# Nanobody designs against a putative viral tail protein

The starting design was a 120-residue nanobody (VHH) modelled on a putative tail protein from a viral metagenome, possibly one domain of it.

Target: MKPGIYDFTIYQGAPFSKSIALKDADGNAVDLTGYNVRLQARESYGDSIKIIDWSSEGESPVLSIPTPGNGIINVSATPVITAGLDFEICLYDVEVYTEADADVLRILQGVVNLSKEVTI

Starting nanobody: DVQLVESGGGLVQPGGSLRLSCAASGDLSGITEMGWYRQAPGKQRELVATIDDDGSTYYADSVKGRFTISRDNAKNTVYLQMNSLRPEDTAVYYCNADIYLGPFVALEYWGQGTLVTVSS

Predicted structure:
């Protein structure tokens, strides 16, 4: 499966949300039962530092799969989260995965820009 | 981002007609499909009708012959003409737009919904 390509902008200090639908070749929803999702962003390929490291795991996750059978991934970053980001531009991808990475699928990739809050 | 605003809902008697409108604004490039879904109290949201960018339409079996989806590209507006309304058509109707980012991934946008009540 070839990942989608999408560049997006996060406005620092503002909420950021997206609804991502994963579909099969027939246009039907992909069943994500048993899957988690992660979004990582780095300033360059191979960089050990993750500027963004979001997933559907843990407490108060930024990503979620509310109804796995309908193939929808929600991104919901609060203003507190976006205010804490500090970068200009990063490379990112989104992956869905099962336990122990037995199945990993990159679904989306591109560039993320941060529109910083202004002025000193 | 895409903003979708529904209108035209209301109270109507069985056998009556109603026309819903969905006005789209924002970055509309890349929208390949728009449609209507509905959610009755206590039920899951269900597909009603879709229209793609070449004008091809799809209807759920429960509404075929009674509902017609159409588009006015000059106004960036999609319509749902609902005829021969029945009490079971009572629901909140949601407008939806998909932007495909590749063959298997789309961004989904939704309106806030408009209530249709069919009751004597």
């Amino acid at each position: 499966m070839k990942p989608g390509i999408y560049d997006f902008t996060i406005y620092q200090g503002a909420p950021f949300s997206k609804s991502i639908a994963l579909k099969d070749a027939d246009g039907n929803a992909v069943d994500l039962t048993g899957y988690n999702v992660r979004l990582q962003a780095r300033e360059s390929y191979g960089d050990s530092i993750k500027i963004i490291d979001w997933s559907s795991e843990g407490e108060s996750p930024v990503l979620s799969i509310p109804t796995p059978g309908n193939g929808i991934i929600n991104v919901s970053a609060t203003p507190v989260i976006t205010a804490g980001l500090d970068f200009e531009i990063c490379l990112y991808d989104v992956e869905v995965y099962t336990e122990a990475d037995a199945d990993v699928l990159r679904i989306l990739q591109g560039v993320v820009n941060l529109s910083k809050e202004v002025t000193i | 981002d895409v903003q979708l605003v529904e209108s035209g809902g209301g109270l109507v008697q069985p056998g009556g007609s109603l026309r819903l409108s969905c006005a789209a604004s924002g970055d509309l490039s890349g929208i390949t499909e728009m449609g209507w879904y509905r959610q009755a109290p206590g039920k899951q949201r269900e597909l009603v009708a879709t229209i793609d960018d070449d004008g091809s339409t799809y209807y759920a079996d429960s509404v075929k012959g009674r509902f017609t989806i159409s588009r006015d590209n000059a106004k960036n507006t999609v319509y749902l003409q609902m005829n021969s309304l029945r009490p079971e058509d009572t629901a909140v109707y949601y407008c939806n737009a998909d932007i495909y980012l590749g063959p298997f991934v789309a961004l989904e946008y939704w309106g806030q919904g408009t209530l249709v009540t069919v009751s004597s």

Residues are numbered sequentially along each chain, without an antibody numbering scheme. All structures and binding outcomes here were predicted by computer, and none was measured.

The nanobody engaged mainly through CDR3, which lay along a target strand like an added piece of β-sheet. Binder Phe104, Ala106 and Glu108 formed backbone hydrogen bonds with target Lys23, Ala21 and Ser19, respectively, and binder Leu101 formed one with target Ile5. Binder Leu101, Val105 and Leu107 covered a hydrophobic patch comprising target Tyr6, Ile107 and Leu108. Target Lys23 held a salt bridge with binder Asp98 and a hydrogen bond with Tyr100, while target Lys18 paired with framework Asp1.

## 1. Asp98Val and Glu108His

With Asp98Val and Glu108His in CDR3, computed binding went down relative to the start. Val98 gave up the salt bridge to target Lys23, and binder Tyr100 also lost that lysine. His108 kept the backbone bond to target Ser19 but no longer rested against Ala21. Either edit could have been responsible, and neither was kept.

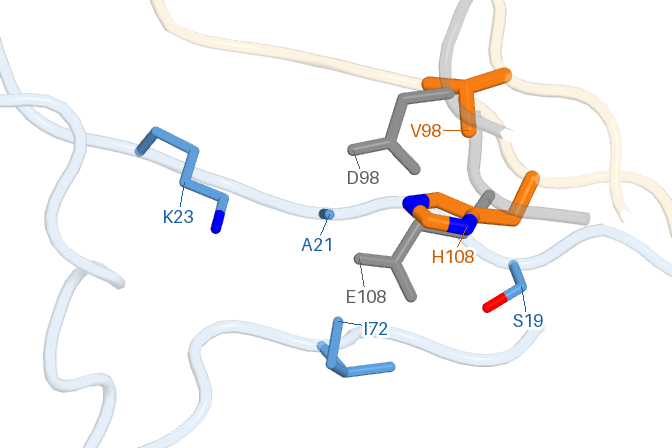
Glu108His and Asp98Val near target Ser19, Ala21 and Lys23, with old side chains gray, new ones orange and target residues blue. Each close-up shows one of several predicted models, with close polar atoms joined by dashes; the text follows the consensus of the predictions, so the two can differ.

## 2. Gly102Ser and Glu108Asp

Gly102Ser with Glu108Asp left computed binding about level. Ser102 only grazed target Lys2 and Gly4, while the shorter Asp108 retained its backbone bond and lay against target Ser19 and Ala21. The start remained the running best.

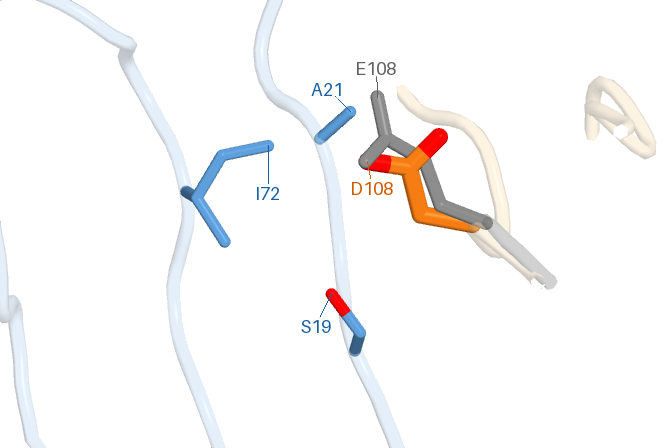
Glu108Asp beside target Ser19, Ala21 and Ile72.

## 3. Asp98Leu and Phe104Tyr

Asp98Leu and Phe104Tyr gave a better predicted binder, which became the running best. Tyr104 reproduced the phenylalanine's contacts with target Met1, Lys23, Asp24 and Ala25. Leu98 merely brushed target Lys23, so the salt bridge appeared dispensable, perhaps because exposed charges pair weakly in water. The contacts did not explain the gain.

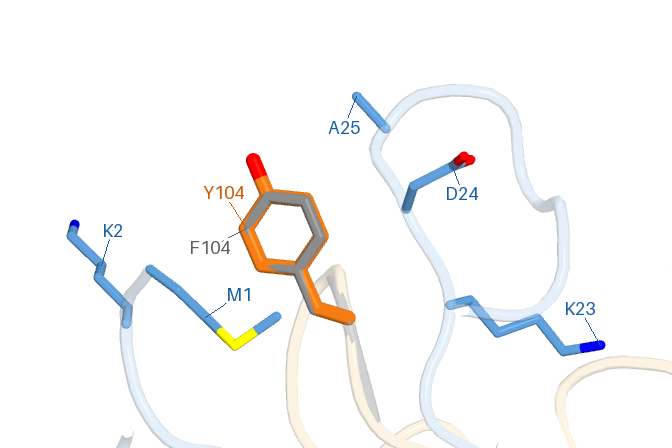
Phe104Tyr among target Met1, Lys23, Asp24 and Ala25.

## 4. Val105Ile and Glu108Asp

The design carrying Val105Ile and Glu108Asp underperformed the running best in silico and was dropped. Ile105 reached target Ile20 as well as Ile107 and Leu108, and binder Asp108 added contact with target Ala21. Since Asp108 had been tolerated in design 2, crowding by the larger isoleucine was a plausible cause.

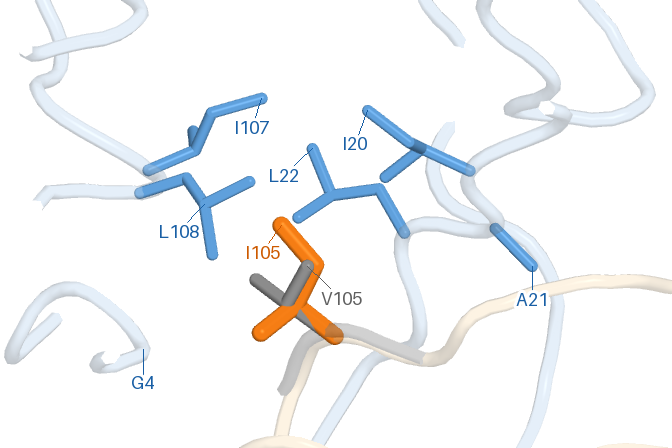
Val105Ile facing target Ile20, Ile107 and Leu108.

## 5. Leu101Tyr and Ala106Ile

Leu101Tyr with Ala106Ile produced a far poorer predicted binder that could not be placed reliably on the target. In the running best, Leu101 had nestled against target Tyr6 and Leu108, and Ala106 had bonded to the backbone of target Ala21. Added bulk may have disturbed either site, and both edits were discarded.

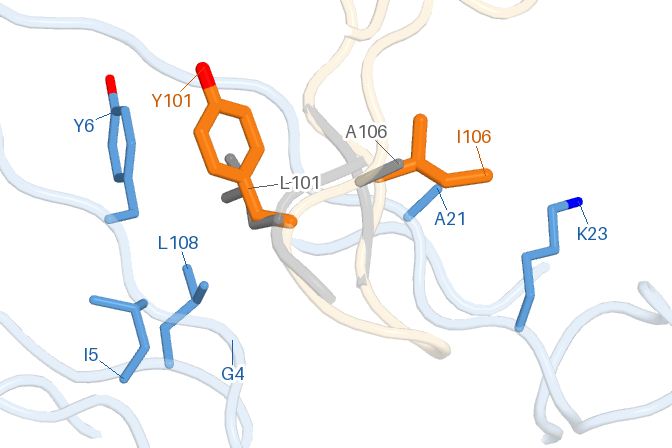
Leu101Tyr and Ala106Ile near target Tyr6, Ala21 and Leu108.

## 6. Ile99Val, Tyr100Phe and Gly102Thr

Computed binding went up with Ile99Val, Tyr100Phe and Gly102Thr, and all were carried forward. Phe100 settled against target Lys23, which the tyrosine had by then only skimmed; a lysine's hydrocarbon stem can suit a nonpolar ring. Thr102 lightly met target Lys2, Pro3 and Gly4, and Val99 stayed off the interface. Binder Leu101 exchanged its contacts with target Ile5 and Leu108 for one with Gly4. No single edit could be credited.

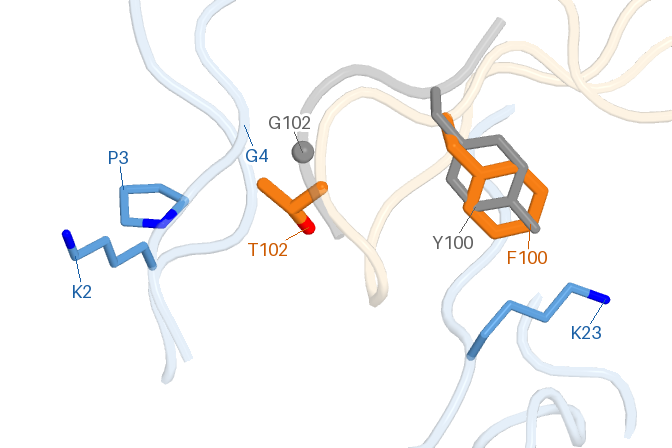
Gly102Thr and Tyr100Phe beside target Lys2, Pro3, Gly4 and Lys23.

## 7. Thr102Trp and Tyr104Met

Thr102Trp and Tyr104Met sent computed binding sharply down, leaving no dependable model of the complex, and were not kept. Methionine removed the flat ring that had covered target Met1, Asp24 and Ala25. Tryptophan may also have been too large beside the target's N-terminal loop.

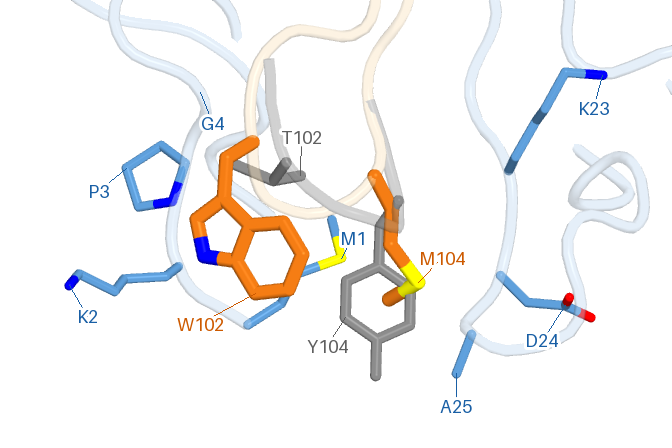
Tyr104Met and Thr102Trp near target Met1, Gly4, Asp24 and Ala25.

## 8. Leu101Val and Glu108Asp

Combining Leu101Val with Glu108Asp yielded a much poorer predicted binder of uncertain placement, so the running best stood. Leu101 had touched target Gly4 and Tyr6, which a shorter, β-branched valine might fail to reach. The earlier tolerance of Asp108 made valine the likelier cause.

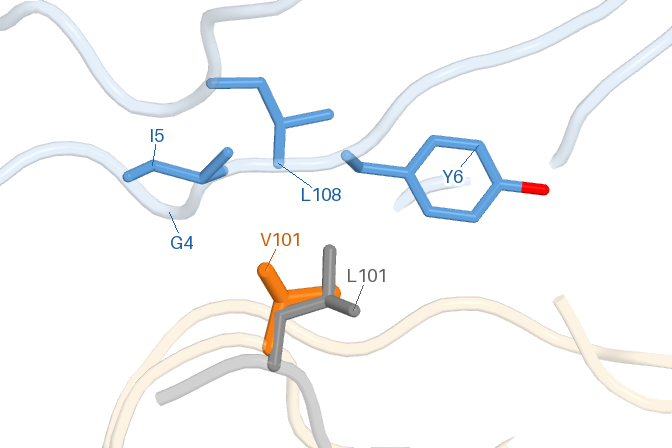
Leu101Val near target Gly4, Tyr6 and Leu108.

## 9. Thr32Asn and Glu33Ile

Thr32Asn and Glu33Ile, both in CDR1, outperformed the running best in silico and were adopted. Neither position made lasting contact with the target before or after. An indirect effect on the conformation of CDR3 was conceivable, but the contacts offered no explanation.

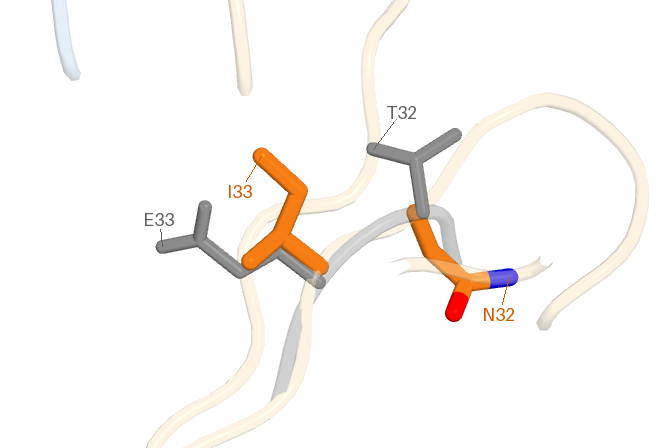
Thr32Asn and Glu33Ile, with no target residue close enough to be drawn.

## 10. Ser56Ile, Tyr104Phe and Glu108Asp

Ser56Ile, Tyr104Phe and Glu108Asp made no appreciable difference to computed binding and were not retained. Position 56, in CDR2, remained clear of the target. Phe104 and Asp108 preserved their predecessors' contacts, suggesting that position 104 depended on its ring more than its hydroxyl.

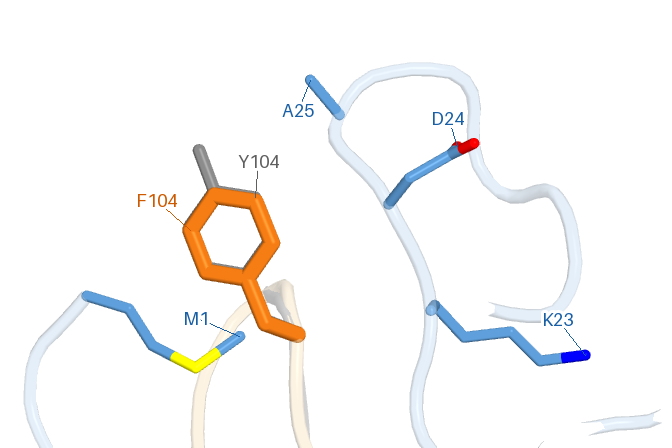
Tyr104Phe against target Met1, Lys23, Asp24 and Ala25.

## 11. Leu107Tyr and Tyr109Lys

Computed binding fell steeply with Leu107Tyr and Tyr109Lys, and no trustworthy arrangement emerged. Binder Leu107 had leaned on target Tyr6, where a larger ring might not fit. Binder Tyr109 had bordered target Tyr6 and Lys18, so a lysine there might have met charge repulsion. Both edits were set aside.

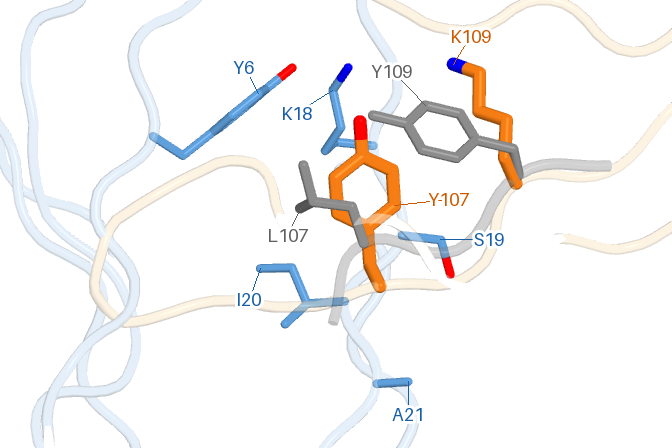
Leu107Tyr and Tyr109Lys laid onto the earlier design's pose, near target Tyr6, Lys18 and Ile20.

## 12. Ala106Thr and Tyr109Ser

Ala106Thr with Tyr109Ser was a poorer predicted binder and went no further. Thr106 kept the backbone bond to target Ala21, Ser109 hydrogen-bonded to target Lys18, and the nanobody's N-terminus gained contacts. However, binder Phe100 lost target Lys23 and binder Val105 lost target Ile107, suggesting a shift away from useful hydrophobic packing.

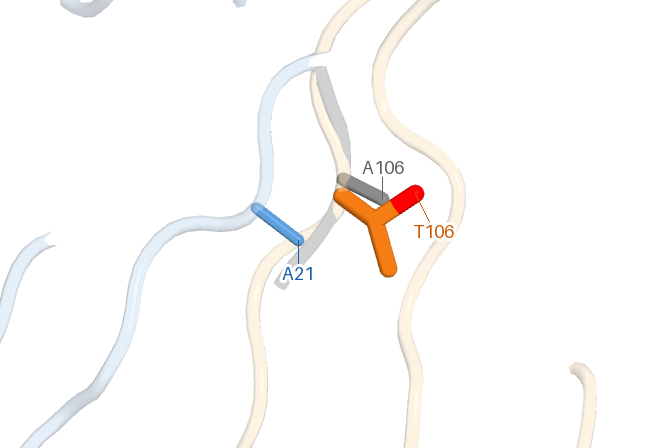
Ala106Thr opposite target Ala21.

## 13. Phe100Met and Ala106Ile

Phe100Met and Ala106Ile underperformed in silico, leaving the running best unchanged. Met100 lacked the ring's contact with target Lys23. Ile106 touched that lysine instead and kept its backbone bond, but this apparently did not compensate. Hydrogen bonds from binder Asp1 to target Tyr6 and from the Glu108 side chain to target Ser19 also disappeared.

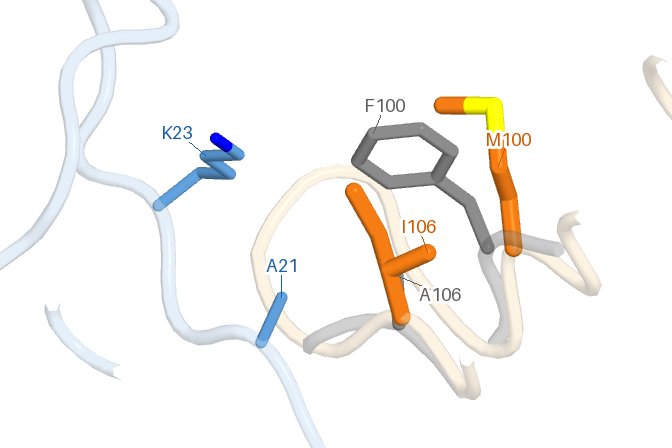
Ala106Ile and Phe100Met beside target Ala21 and Lys23.

## 14. Tyr104Thr and Val105Ala

With Tyr104Thr and Val105Ala, computed binding dropped greatly, and the pair was rejected. Thr104 retained the backbone bond to target Lys23 but left Met1, Asp24 and Ala25 uncovered. Val105 had filled the space by target Leu22, Ile107 and Leu108, whereas alanine scarcely reached it. Backbone pairing seemed insufficient without the flanking side-chain burial.

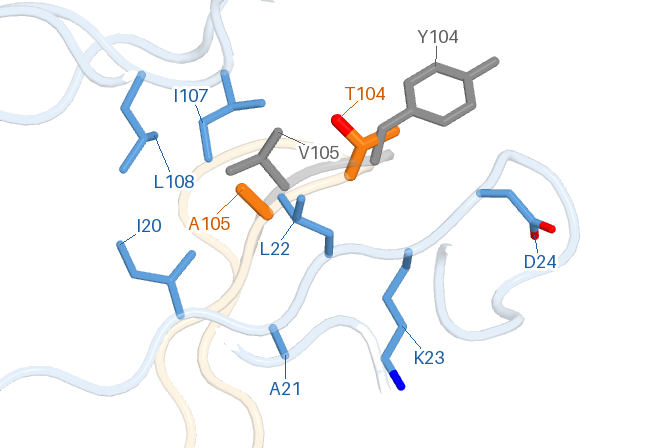
Tyr104Thr and Val105Ala near target Leu22, Lys23, Asp24, Ile107 and Leu108.

## 15. Leu101Tyr and Glu108Trp

The design with Leu101Tyr and Glu108Trp badly underperformed in silico, had no well-defined position on the target, and was discarded. Leu101 had sat against target Gly4, and Glu108 had hydrogen-bonded to target Ser19 through both backbone and side chain. Tyr101 had accompanied a similar collapse in design 5, although the bulky tryptophan could also have contributed.

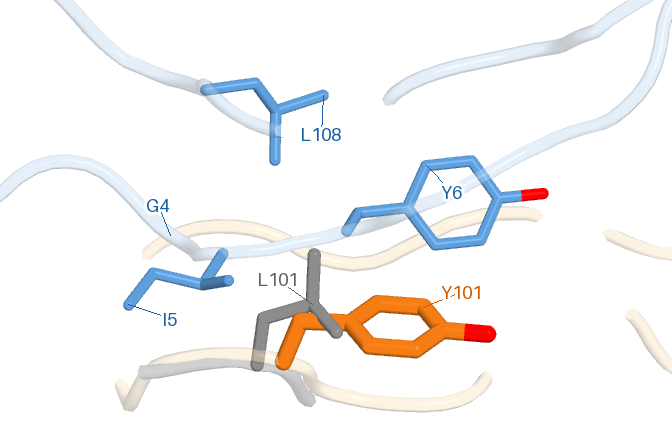
Leu101Tyr near target Gly4, Tyr6 and Leu108.

## 16. Ile31Asp and Glu108Asn

Ile31Asp and Glu108Asn raised computed binding and were both kept. Asp31, in CDR1, stayed away from the target, as the isoleucine had. Asn108 maintained the hydrogen bonds and packing with target Ser19 using a neutral amide. With these contacts unchanged, the source of the gain remained unclear.

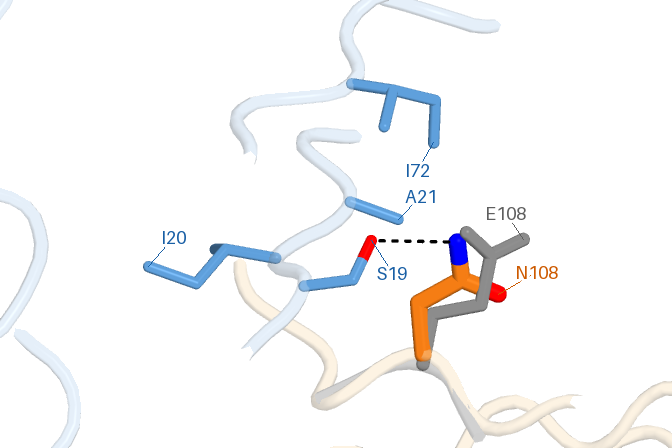
Glu108Asn beside target Ser19, Ile20 and Ala21.

## What the predictions favored

Design 16 was the best overall, a far better predicted binder than the start, with a confidently modelled interface. It carried Ile31Asp, Thr32Asn, Glu33Ile, Asp98Leu, Ile99Val, Tyr100Phe, Gly102Thr, Phe104Tyr and Glu108Asn.

Final nanobody: DVQLVESGGGLVQPGGSLRLSCAASGDLSGDNIMGWYRQAPGKQRELVATIDDDGSTYYADSVKGRFTISRDNAKNTVYLQMNSLRPEDTAVYYCNALVFLTPYVALNYWGQGTLVTVSS

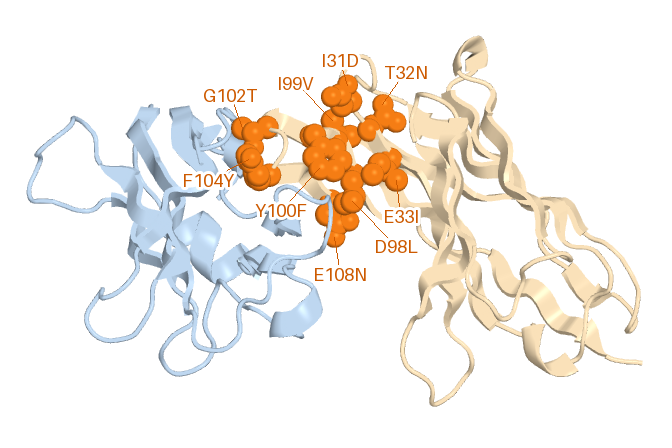
The final complex, with the target pale blue, the binder pale orange and side chains differing from the start as orange spheres.

Because edits came in groups, preferences at individual positions were inferences. The predictions favored a CDR3 whose backbone at 104, 106 and 108 paired with target Lys23, Ala21 and Ser19. Around this core, they favored phenylalanine at binder 100 against target Lys23, an aromatic ring at 104 over target Met1, Asp24 and Ala25, and valine at 105 against target Leu22, Ile107 and Leu108. Leucines at binder 101 and 107 suited target Tyr6, alanine suited 106, and asparagine or an acid at 108 suited target Ser19. Binder Asp1 remained paired with target Lys18, whereas a salt bridge to Lys23 appeared unnecessary, and CDR1 edits could help without touching the target.

The predictions disfavored designs that lost the ring at binder 100 or 104, resized 101 or 105, enlarged 106, replaced Tyr109, or put bulky aromatics at 102, 107 or 108.